Client: An exposed methionine juts from a helix of my target, an HPr domain-containing protein from Rhodospirillales. How does my 89-residue minibinder meet it?

The target is: MSALSPAAAPCLSEAQPSTPVSGDSNGPDAGSVARRDVEIINRRGLHARAAAKFVKTAEVFQAEISVSHRGQSVSGRSIMGLMMLAAGPGSTIALEASGPEAAPALEALAALVADRFHETD

The starting binder is: MNPDERALIEAMIEFVRALLADPDSKLAERRLRDTERALRRYLRKNLSKGRQREIQRFAKQFFKDNKEDAKGDPDEMRKVLRELERSVQ

Predicted complex (target, then binder):
Amino acid sequence: MSALSPAAAPCLSEAQPSTPVSGDSNGPDAGSVARRDVEIINRRGLHARAAAKFVKTAEVFQAEISVSHRGQSVSGRSIMGLMMLAAGPGSTIALEASGPEAAPALEALAALVADRFHETD
Amino acid sequence: MNPDERALIEAMIEFVRALLADPDSKLAERRLRDTERALRRYLRKNLSKGRQREIQRFAKQFFKDNKEDAKGDPDEMRKVLRELERSVQ
Repeated sequence: MSALSPAAAPCLSEAQPSTPVSGDSNGPDAGSVARRDVEIINRRGLHARAAAKFVKTAEVFQAEISVSHRGQSVSGRSIMGLMMLAAGPGSTIALEASGPEAAPALEALAALVADRFHETD
Repeated sequence: MNPDERALIEAMIEFVRALLADPDSKLAERRLRDTERALRRYLRKNLSKGRQREIQRFAKQFFKDNKEDAKGDPDEMRKVLRELERSVQ
């Protein structure tokens, strides 16, 4: 991702804006960018079924979604990309979204992750 | 889509199909080996060596989990298959 911009919060409804001072590395654009870190808590991590649910959830939103782990970024619409992050339990992944529905997309995806991708274990 | 990524997805599709047909079959074992080969090729061309090792460790458990899921939750694995197929359309 690109250079820091001290922009006011993008068009986030409730998300963590990059103001005040403690933004993460903000993106290079000044547009509607929402960002959120989430912890993987299901036993199997971001495996095939979890990645499929992530893609399915993301596709209903008008937002470009990027997922990052350990310096690698993939599209949130790519099942293979998500699996290649190799994000196991205890990992933190960074979600970024831009577009008209960026904030609700991140809310839905963060909720999916927090709900263990709807897995009982 | 780059050719190595496409090859990996296609190998995964055949692996999941074989698992859904019979997860303990010799065909499923052969498709697993094909997928592992495609994964190694993709990783060498697309990621740093450190990241390759991390993904290879994750993948060993990942492939075992797919076999277990095909036995215990085949409907969810069919959903995975559909998403893989859509990604190469």

Consultant: That is target Met80, covered by the binder's first helix. Nearby, target Met84 extends the nonpolar surface, while target Arg44, Arg49 and Arg70 pair with acidic binder residues. Every structure and outcome here is a computed prediction, not a laboratory measurement. Each variant is compared with the reference, meaning the best design so far, and all replacements are in the binder.

Client: What about isoleucine 55 to tyrosine with aspartate 69 to asparagine?

Consultant: The pair is predicted to destabilize the complex severely. Ile55 rests against target Met84, and Asp69 forms salt bridges with target Arg44 and Arg49. The variant has no reliable placement; added bulk, lost charge or both could be responsible.

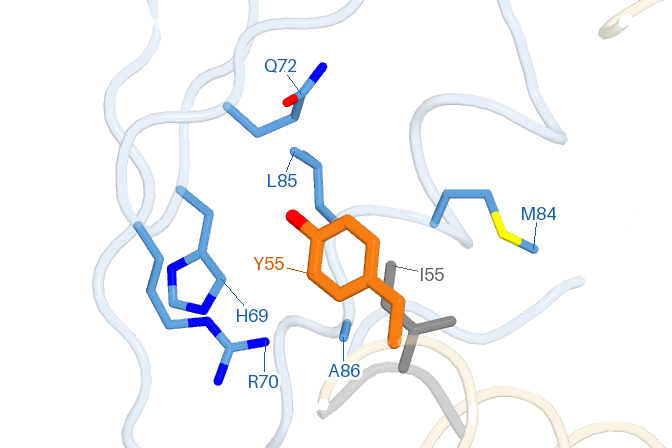
Isoleucine 55 to tyrosine near target Met84 and Ala86, with the old side chain gray, the new one orange and target residues blue. Here and below, any dashes link polar atoms that lie close in one sampled model; the text goes by what most predictions agree on, which may be fewer bonds.

Client: And aspartate 69 to proline?

Consultant: Predicted binding is far weaker, with no dependable arrangement of the chains. Proline cannot form those salt bridges and may also distort the third helix.

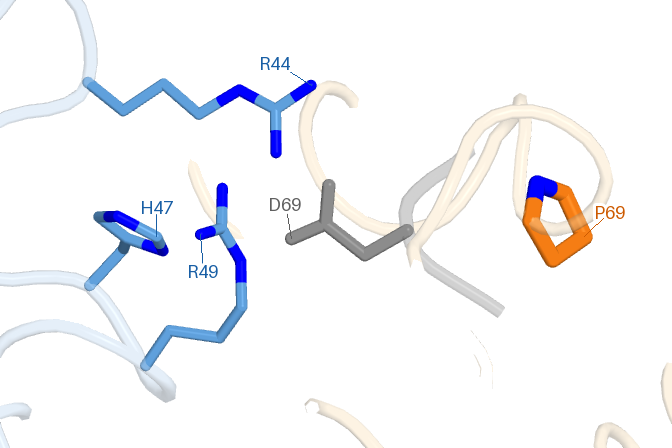
Aspartate 69 to proline, overlaid on the reference pose beside target Arg44 and Arg49.

Client: What does phenylalanine 58 to leucine do?

Consultant: It is predicted to impair binding greatly. Leucine still touches target Ala86, as the ring does, although binder Glu68 loses its salt bridge to target Arg44. These contacts do not readily explain so large an effect.

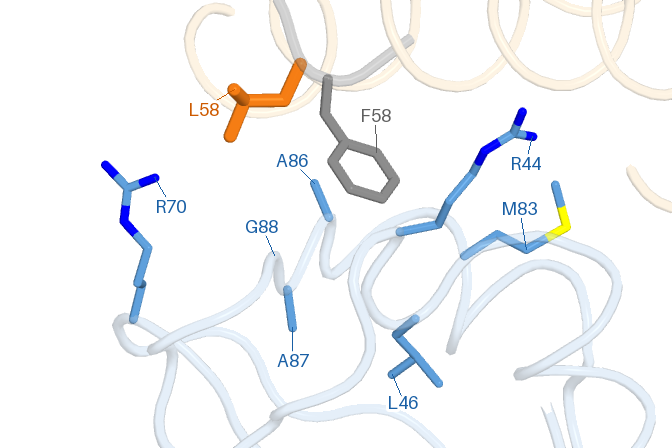
Phenylalanine 58 to leucine near target Leu46, Met83 and Ala86.

Client: How about glutamate 83 to tryptophan?

Consultant: That is predicted to be very harmful. Glu83, on the fourth helix, lies against target Ala52. With tryptophan the binder's position becomes uncertain, perhaps because the rigid double ring is too large there.

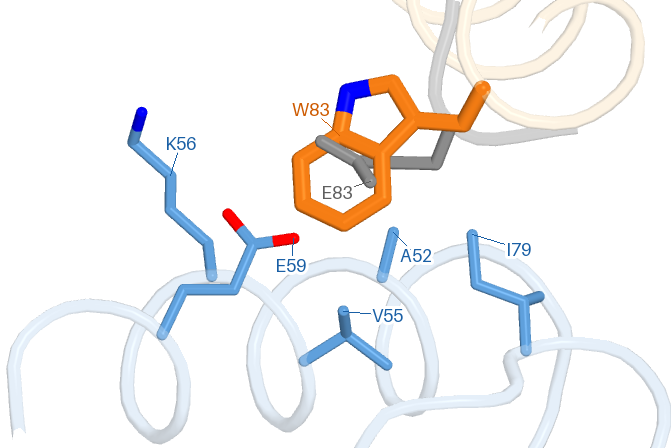
Glutamate 83 to tryptophan near target Ala52, Lys56 and Ile79.

Client: Leucine 39 to glutamine, together with arginine 51 to valine?

Consultant: They are predicted to diminish binding sharply. Leu39, on the second helix, touches target Met84; Arg51 meets target Gln72 and hydrogen-bonds to the backbone of target Leu85. No trustworthy complex emerges. Glutamine adds polarity and valine's side chain cannot hydrogen-bond, so either might matter.

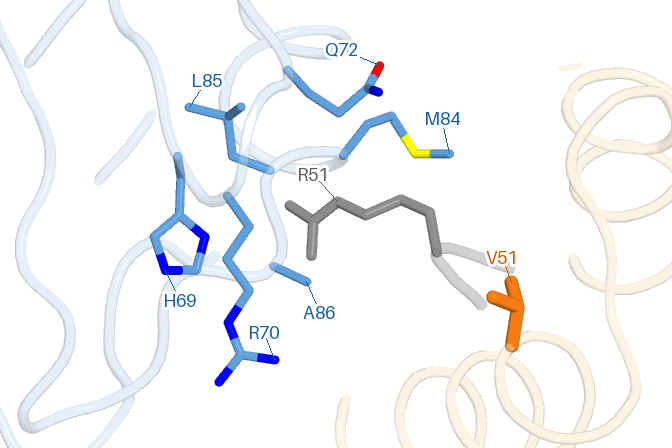
Arginine 51 to valine, overlaid on the reference pose near target Gln72 and Leu85.

Client: What about aspartate 69 to glutamine?

Consultant: Predicted binding is much weaker, and the docking is unresolved. Glutamine is polar but neutral, so it is probably a poor partner for the two target arginines.

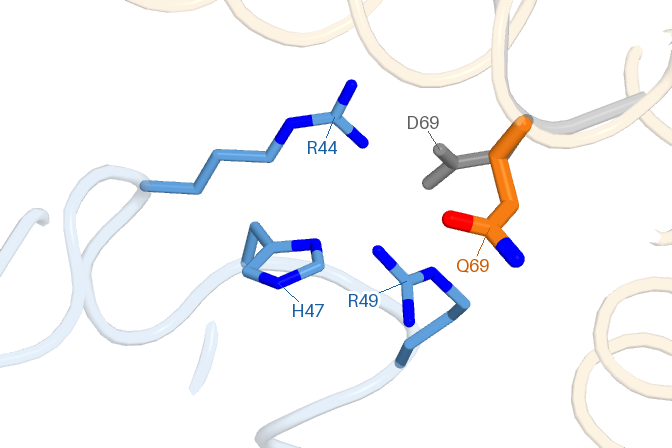
Aspartate 69 to glutamine, overlaid on the reference pose beside target Arg44 and Arg49.

Client: And isoleucine 55 to glutamate?

Consultant: It is predicted to destabilize the complex greatly. The new contacts are uncertain, but putting a charge where isoleucine meets nonpolar target Met84 is likely costly.

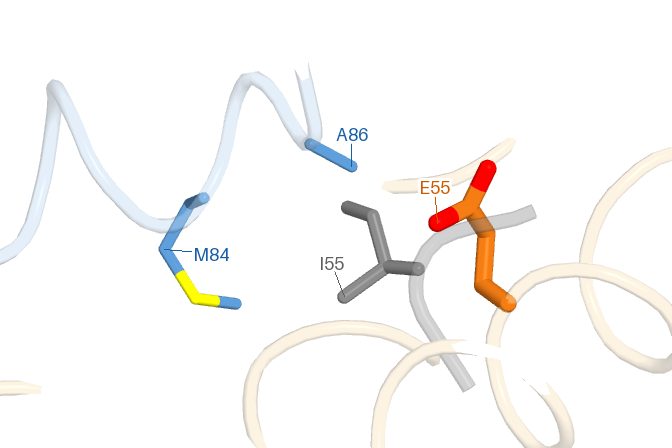
Isoleucine 55 to glutamate, overlaid on the reference pose near target Met84 and Ala86.

Client: Suppose we combine phenylalanine 62 to valine and glutamate 76 to tyrosine?

Consultant: The combination is predicted to be very harmful. Phe62 covers target His47, Ala48 and Met83, while Glu76 lies along target Arg49. The variant lacks a credible fit, and the effects of shrinking one side chain and neutralizing the other cannot be separated.

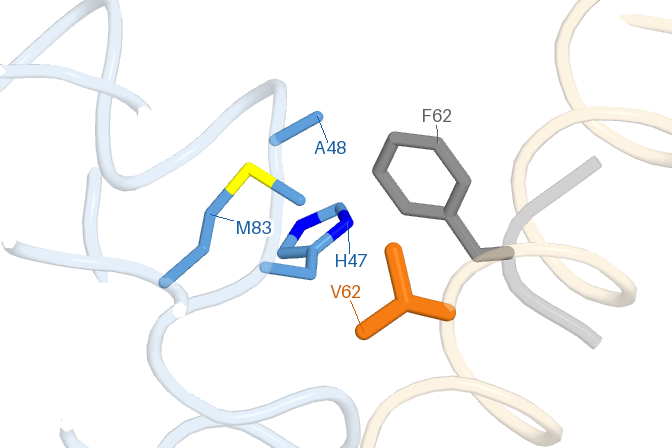
Phenylalanine 62 to valine near target His47, Ala48 and Met83.

Client: Glutamate 76 to leucine with methionine 77 to aspartate?

Consultant: These are predicted to impair binding severely. Both sit near target Arg49, which Met77 only grazes, and the variant cannot be placed reliably. Losing the acid at 76 or disturbing the fourth helix with aspartate might explain it.

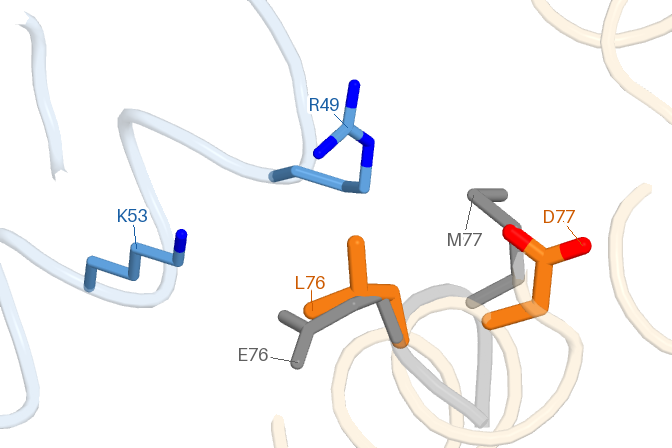
Glutamate 76 to leucine and methionine 77 to aspartate, overlaid on the reference pose near target Arg49 and Lys53.

Client: What about aspartate 69 to glutamate plus glutamate 83 to arginine?

Consultant: Predicted binding is far weaker, with no settled geometry. One replacement lengthens the acid facing the target arginines; the other brings positive charge near target Lys56. Either could contribute.

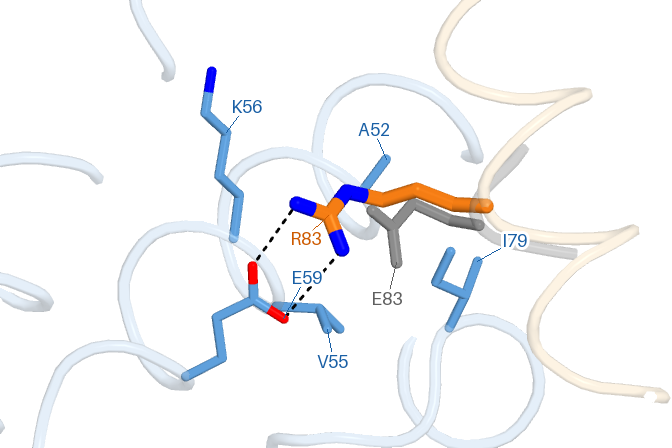
Glutamate 83 to arginine near target Ala52, Lys56 and Glu59.

Client: How does glutamate 5 to phenylalanine fare?

Consultant: It is predicted to boost binding greatly, and this variant becomes the reference. Glu5, on the first helix, only brushes target Ser78 and Met80, whereas phenylalanine settles against Met80. Aromatic rings suit methionine's polarizable sulfur, a plausible reason for the gain. Binder Leu47 also reaches target Gln72, and Phe58 reaches target Ala87, while Glu54 loses its packing against target Arg70.

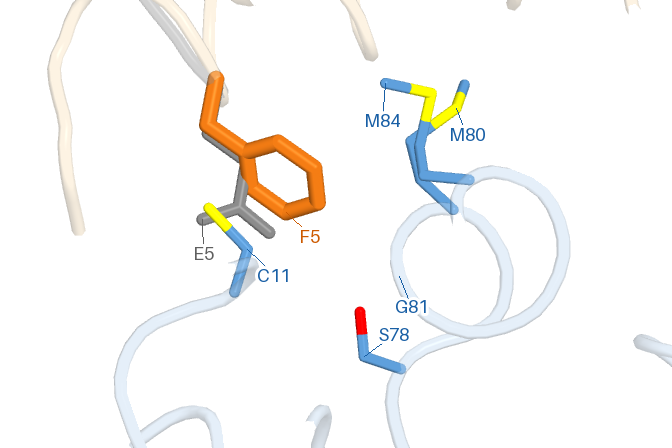
Glutamate 5 to phenylalanine near target Ser78 and Met80, with the old binder overlaid on the new pose.

Client: And aspartate 69 to glutamate by itself?

Consultant: It is predicted to diminish binding drastically, leaving the interface undefined even with Phe5 present. The charge is unchanged, which suggests that bridging target Arg44 and Arg49 also depends on aspartate's shorter reach.

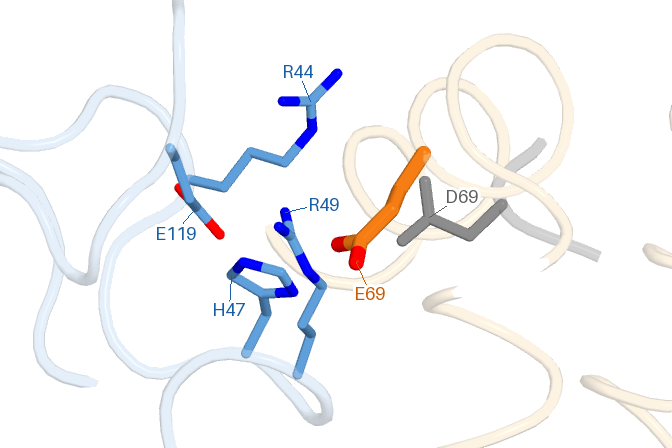
Aspartate 69 to glutamate beside target Arg44, His47 and Arg49.

Client: What about phenylalanine 5 to leucine?

Consultant: Predicted binding is weaker, so Phe5 stays. Leucine scarcely reaches target Met80, and target Gln72 loses its contact with binder Leu47 and its hydrogen bond from Arg51. A new salt bridge between binder Asp73 and target Arg49 apparently does not compensate. Being nonpolar seems insufficient here without the ring's size.

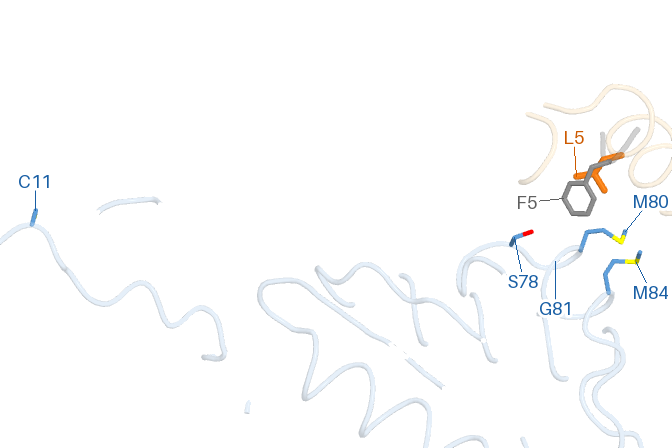
Phenylalanine 5 to leucine near target Met80, Gly81 and Met84.

Client: Isoleucine 9 to valine with glutamate 83 to leucine?

Consultant: Together they are predicted to stabilize the complex, and both enter the reference. Position 9 keeps touching target Met80. In the Phe5 design, Glu83 touches target Ile79 and forms a salt bridge with target Lys56, but sits near the like charge of target Glu59. Leucine instead nestles among target Ala52, Val55, Lys56 and Ile79. Broader nonpolar contact and less repulsion may outweigh the lost bridge, although this pair alone cannot assign credit.

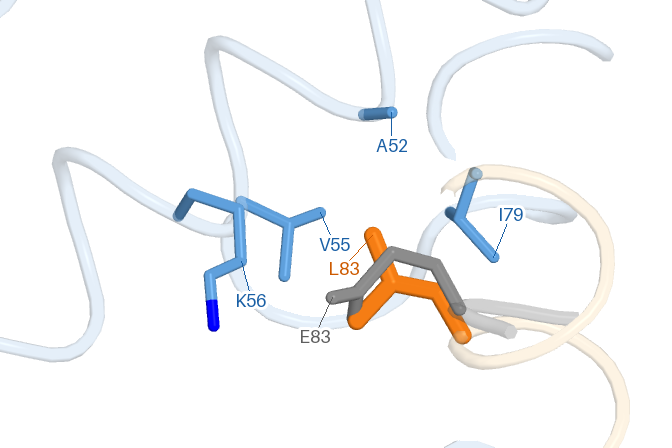
Glutamate 83 to leucine among target Ala52, Val55, Lys56 and Ile79.

Client: How about valine 80 to tyrosine?

Consultant: It is predicted to be harmful. Binder Val80 touches target Ala48, Arg49 and Ile79. Tyrosine loses the Arg49 contact, Asp69 also loses packing against that arginine, and contacts around target Met84 shuffle. The larger ring may nudge the binder out of position.

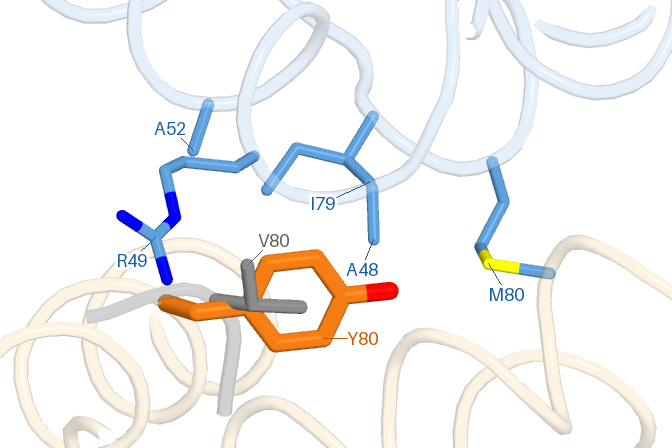
Valine 80 to tyrosine near target Ala48, Arg49 and Ile79.

Client: And asparagine 2 to aspartate?

Consultant: It is predicted to be harmless but brings no gain, so Asn2 stays. Neither side chain at this loop position keeps steady contact with the target. Binder Tyr42 slips off target Met84 without evident cost.

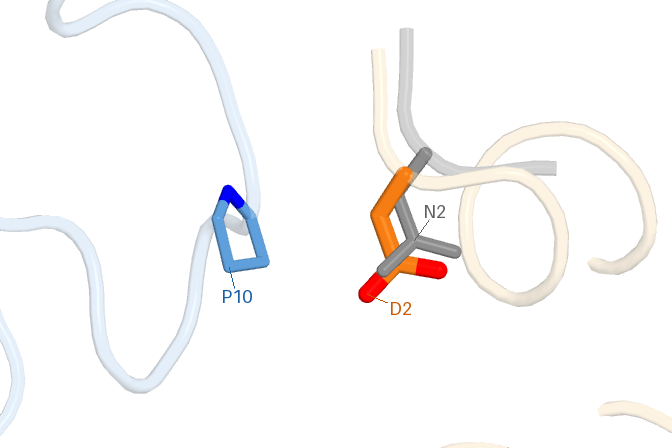
Asparagine 2 to aspartate, shown with target Pro10.

Client: What does phenylalanine 62 to leucine do?

Consultant: It is predicted to improve binding and joins the reference. Leucine keeps target His47 and Met83 but releases Ala48, while binder Phe58 gains target Leu46. Binder Leu39 and Tyr42 leave target Met84, and Val80 leaves target Ile79. The smaller side chain may let the third helix seat better, though the contacts do not settle the reason.

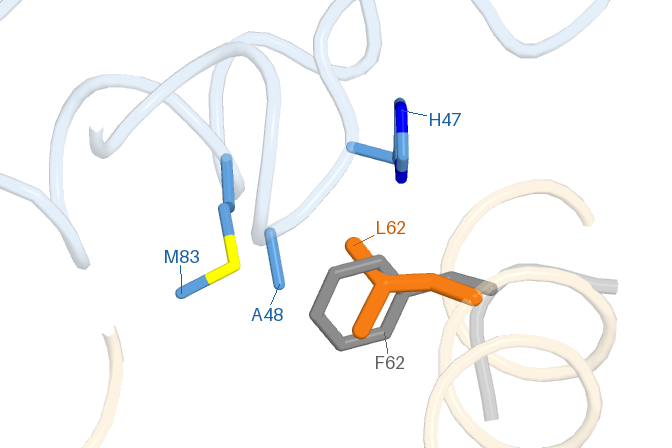
Phenylalanine 62 to leucine near target His47, Ala48 and Met83.

Client: What about valine 9 to isoleucine?

Consultant: Predicted binding is essentially unchanged, and Val9 stays. Both side chains touch target Met80, and their equivalence suggests that Leu83 supplies the gain in the earlier pair.

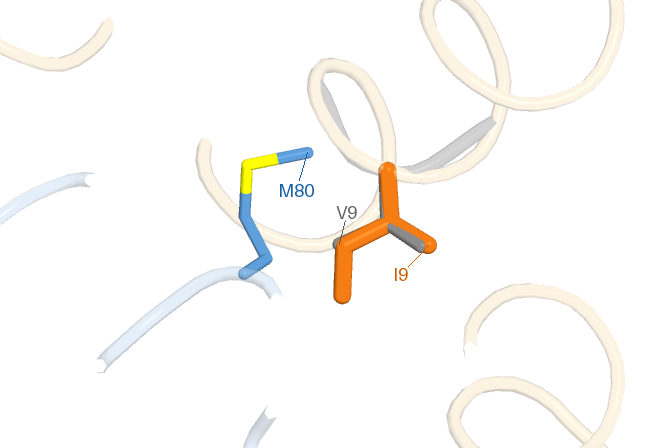
Valine 9 to isoleucine beside target Met80, with the old binder overlaid on the new pose.

Client: Which design comes out best overall?

Consultant: The one carrying Phe5, Val9, Leu62 and Leu83. Its predicted binding is far stronger than the starting binder's, and its interface is modelled with confidence.

Its sequence is: MNPDFRALVEAMIEFVRALLADPDSKLAERRLRDTERALRRYLRKNLSKGRQREIQRFAKQLFKDNKEDAKGDPDEMRKVLRLLERSVQ

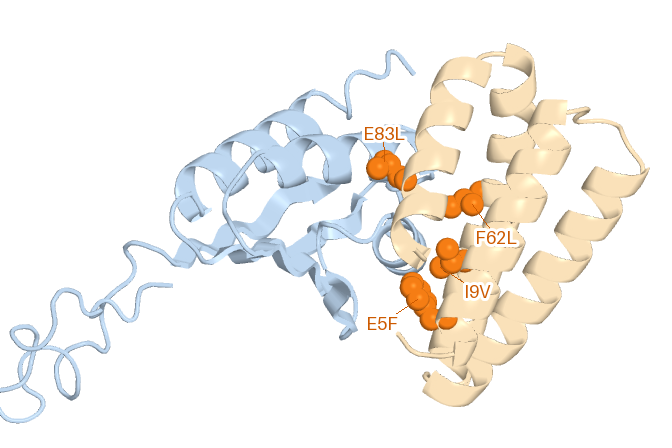
The whole final complex, with the target pale blue, the binder pale orange and side chains that differ from the start as orange spheres.

Client: So what does this target want from a binder?

Consultant: The predictions favor nonpolar cover for target Met80, with phenylalanine at binder position 5, supported by Leu8, Met12 and either valine or isoleucine at 9. Along the third helix they favor nonpolar Ile55, the ring of Phe58, leucine at 62 and specifically aspartate at 69, facing target Arg44 and Arg49. On the fourth helix they favor compact Val80, and leucine at 83 against target Ala52, Val55 and Ile79.

They disfavor neutralizing or lengthening binder Asp69, putting an acid at 55, trading the rings at 5 or 58 for leucine, and placing bulky aromatics at 80 or 83. Binder positions 39, 51, 76 and 77 change only in pairs predicted to be harmful, so their individual needs remain uncertain.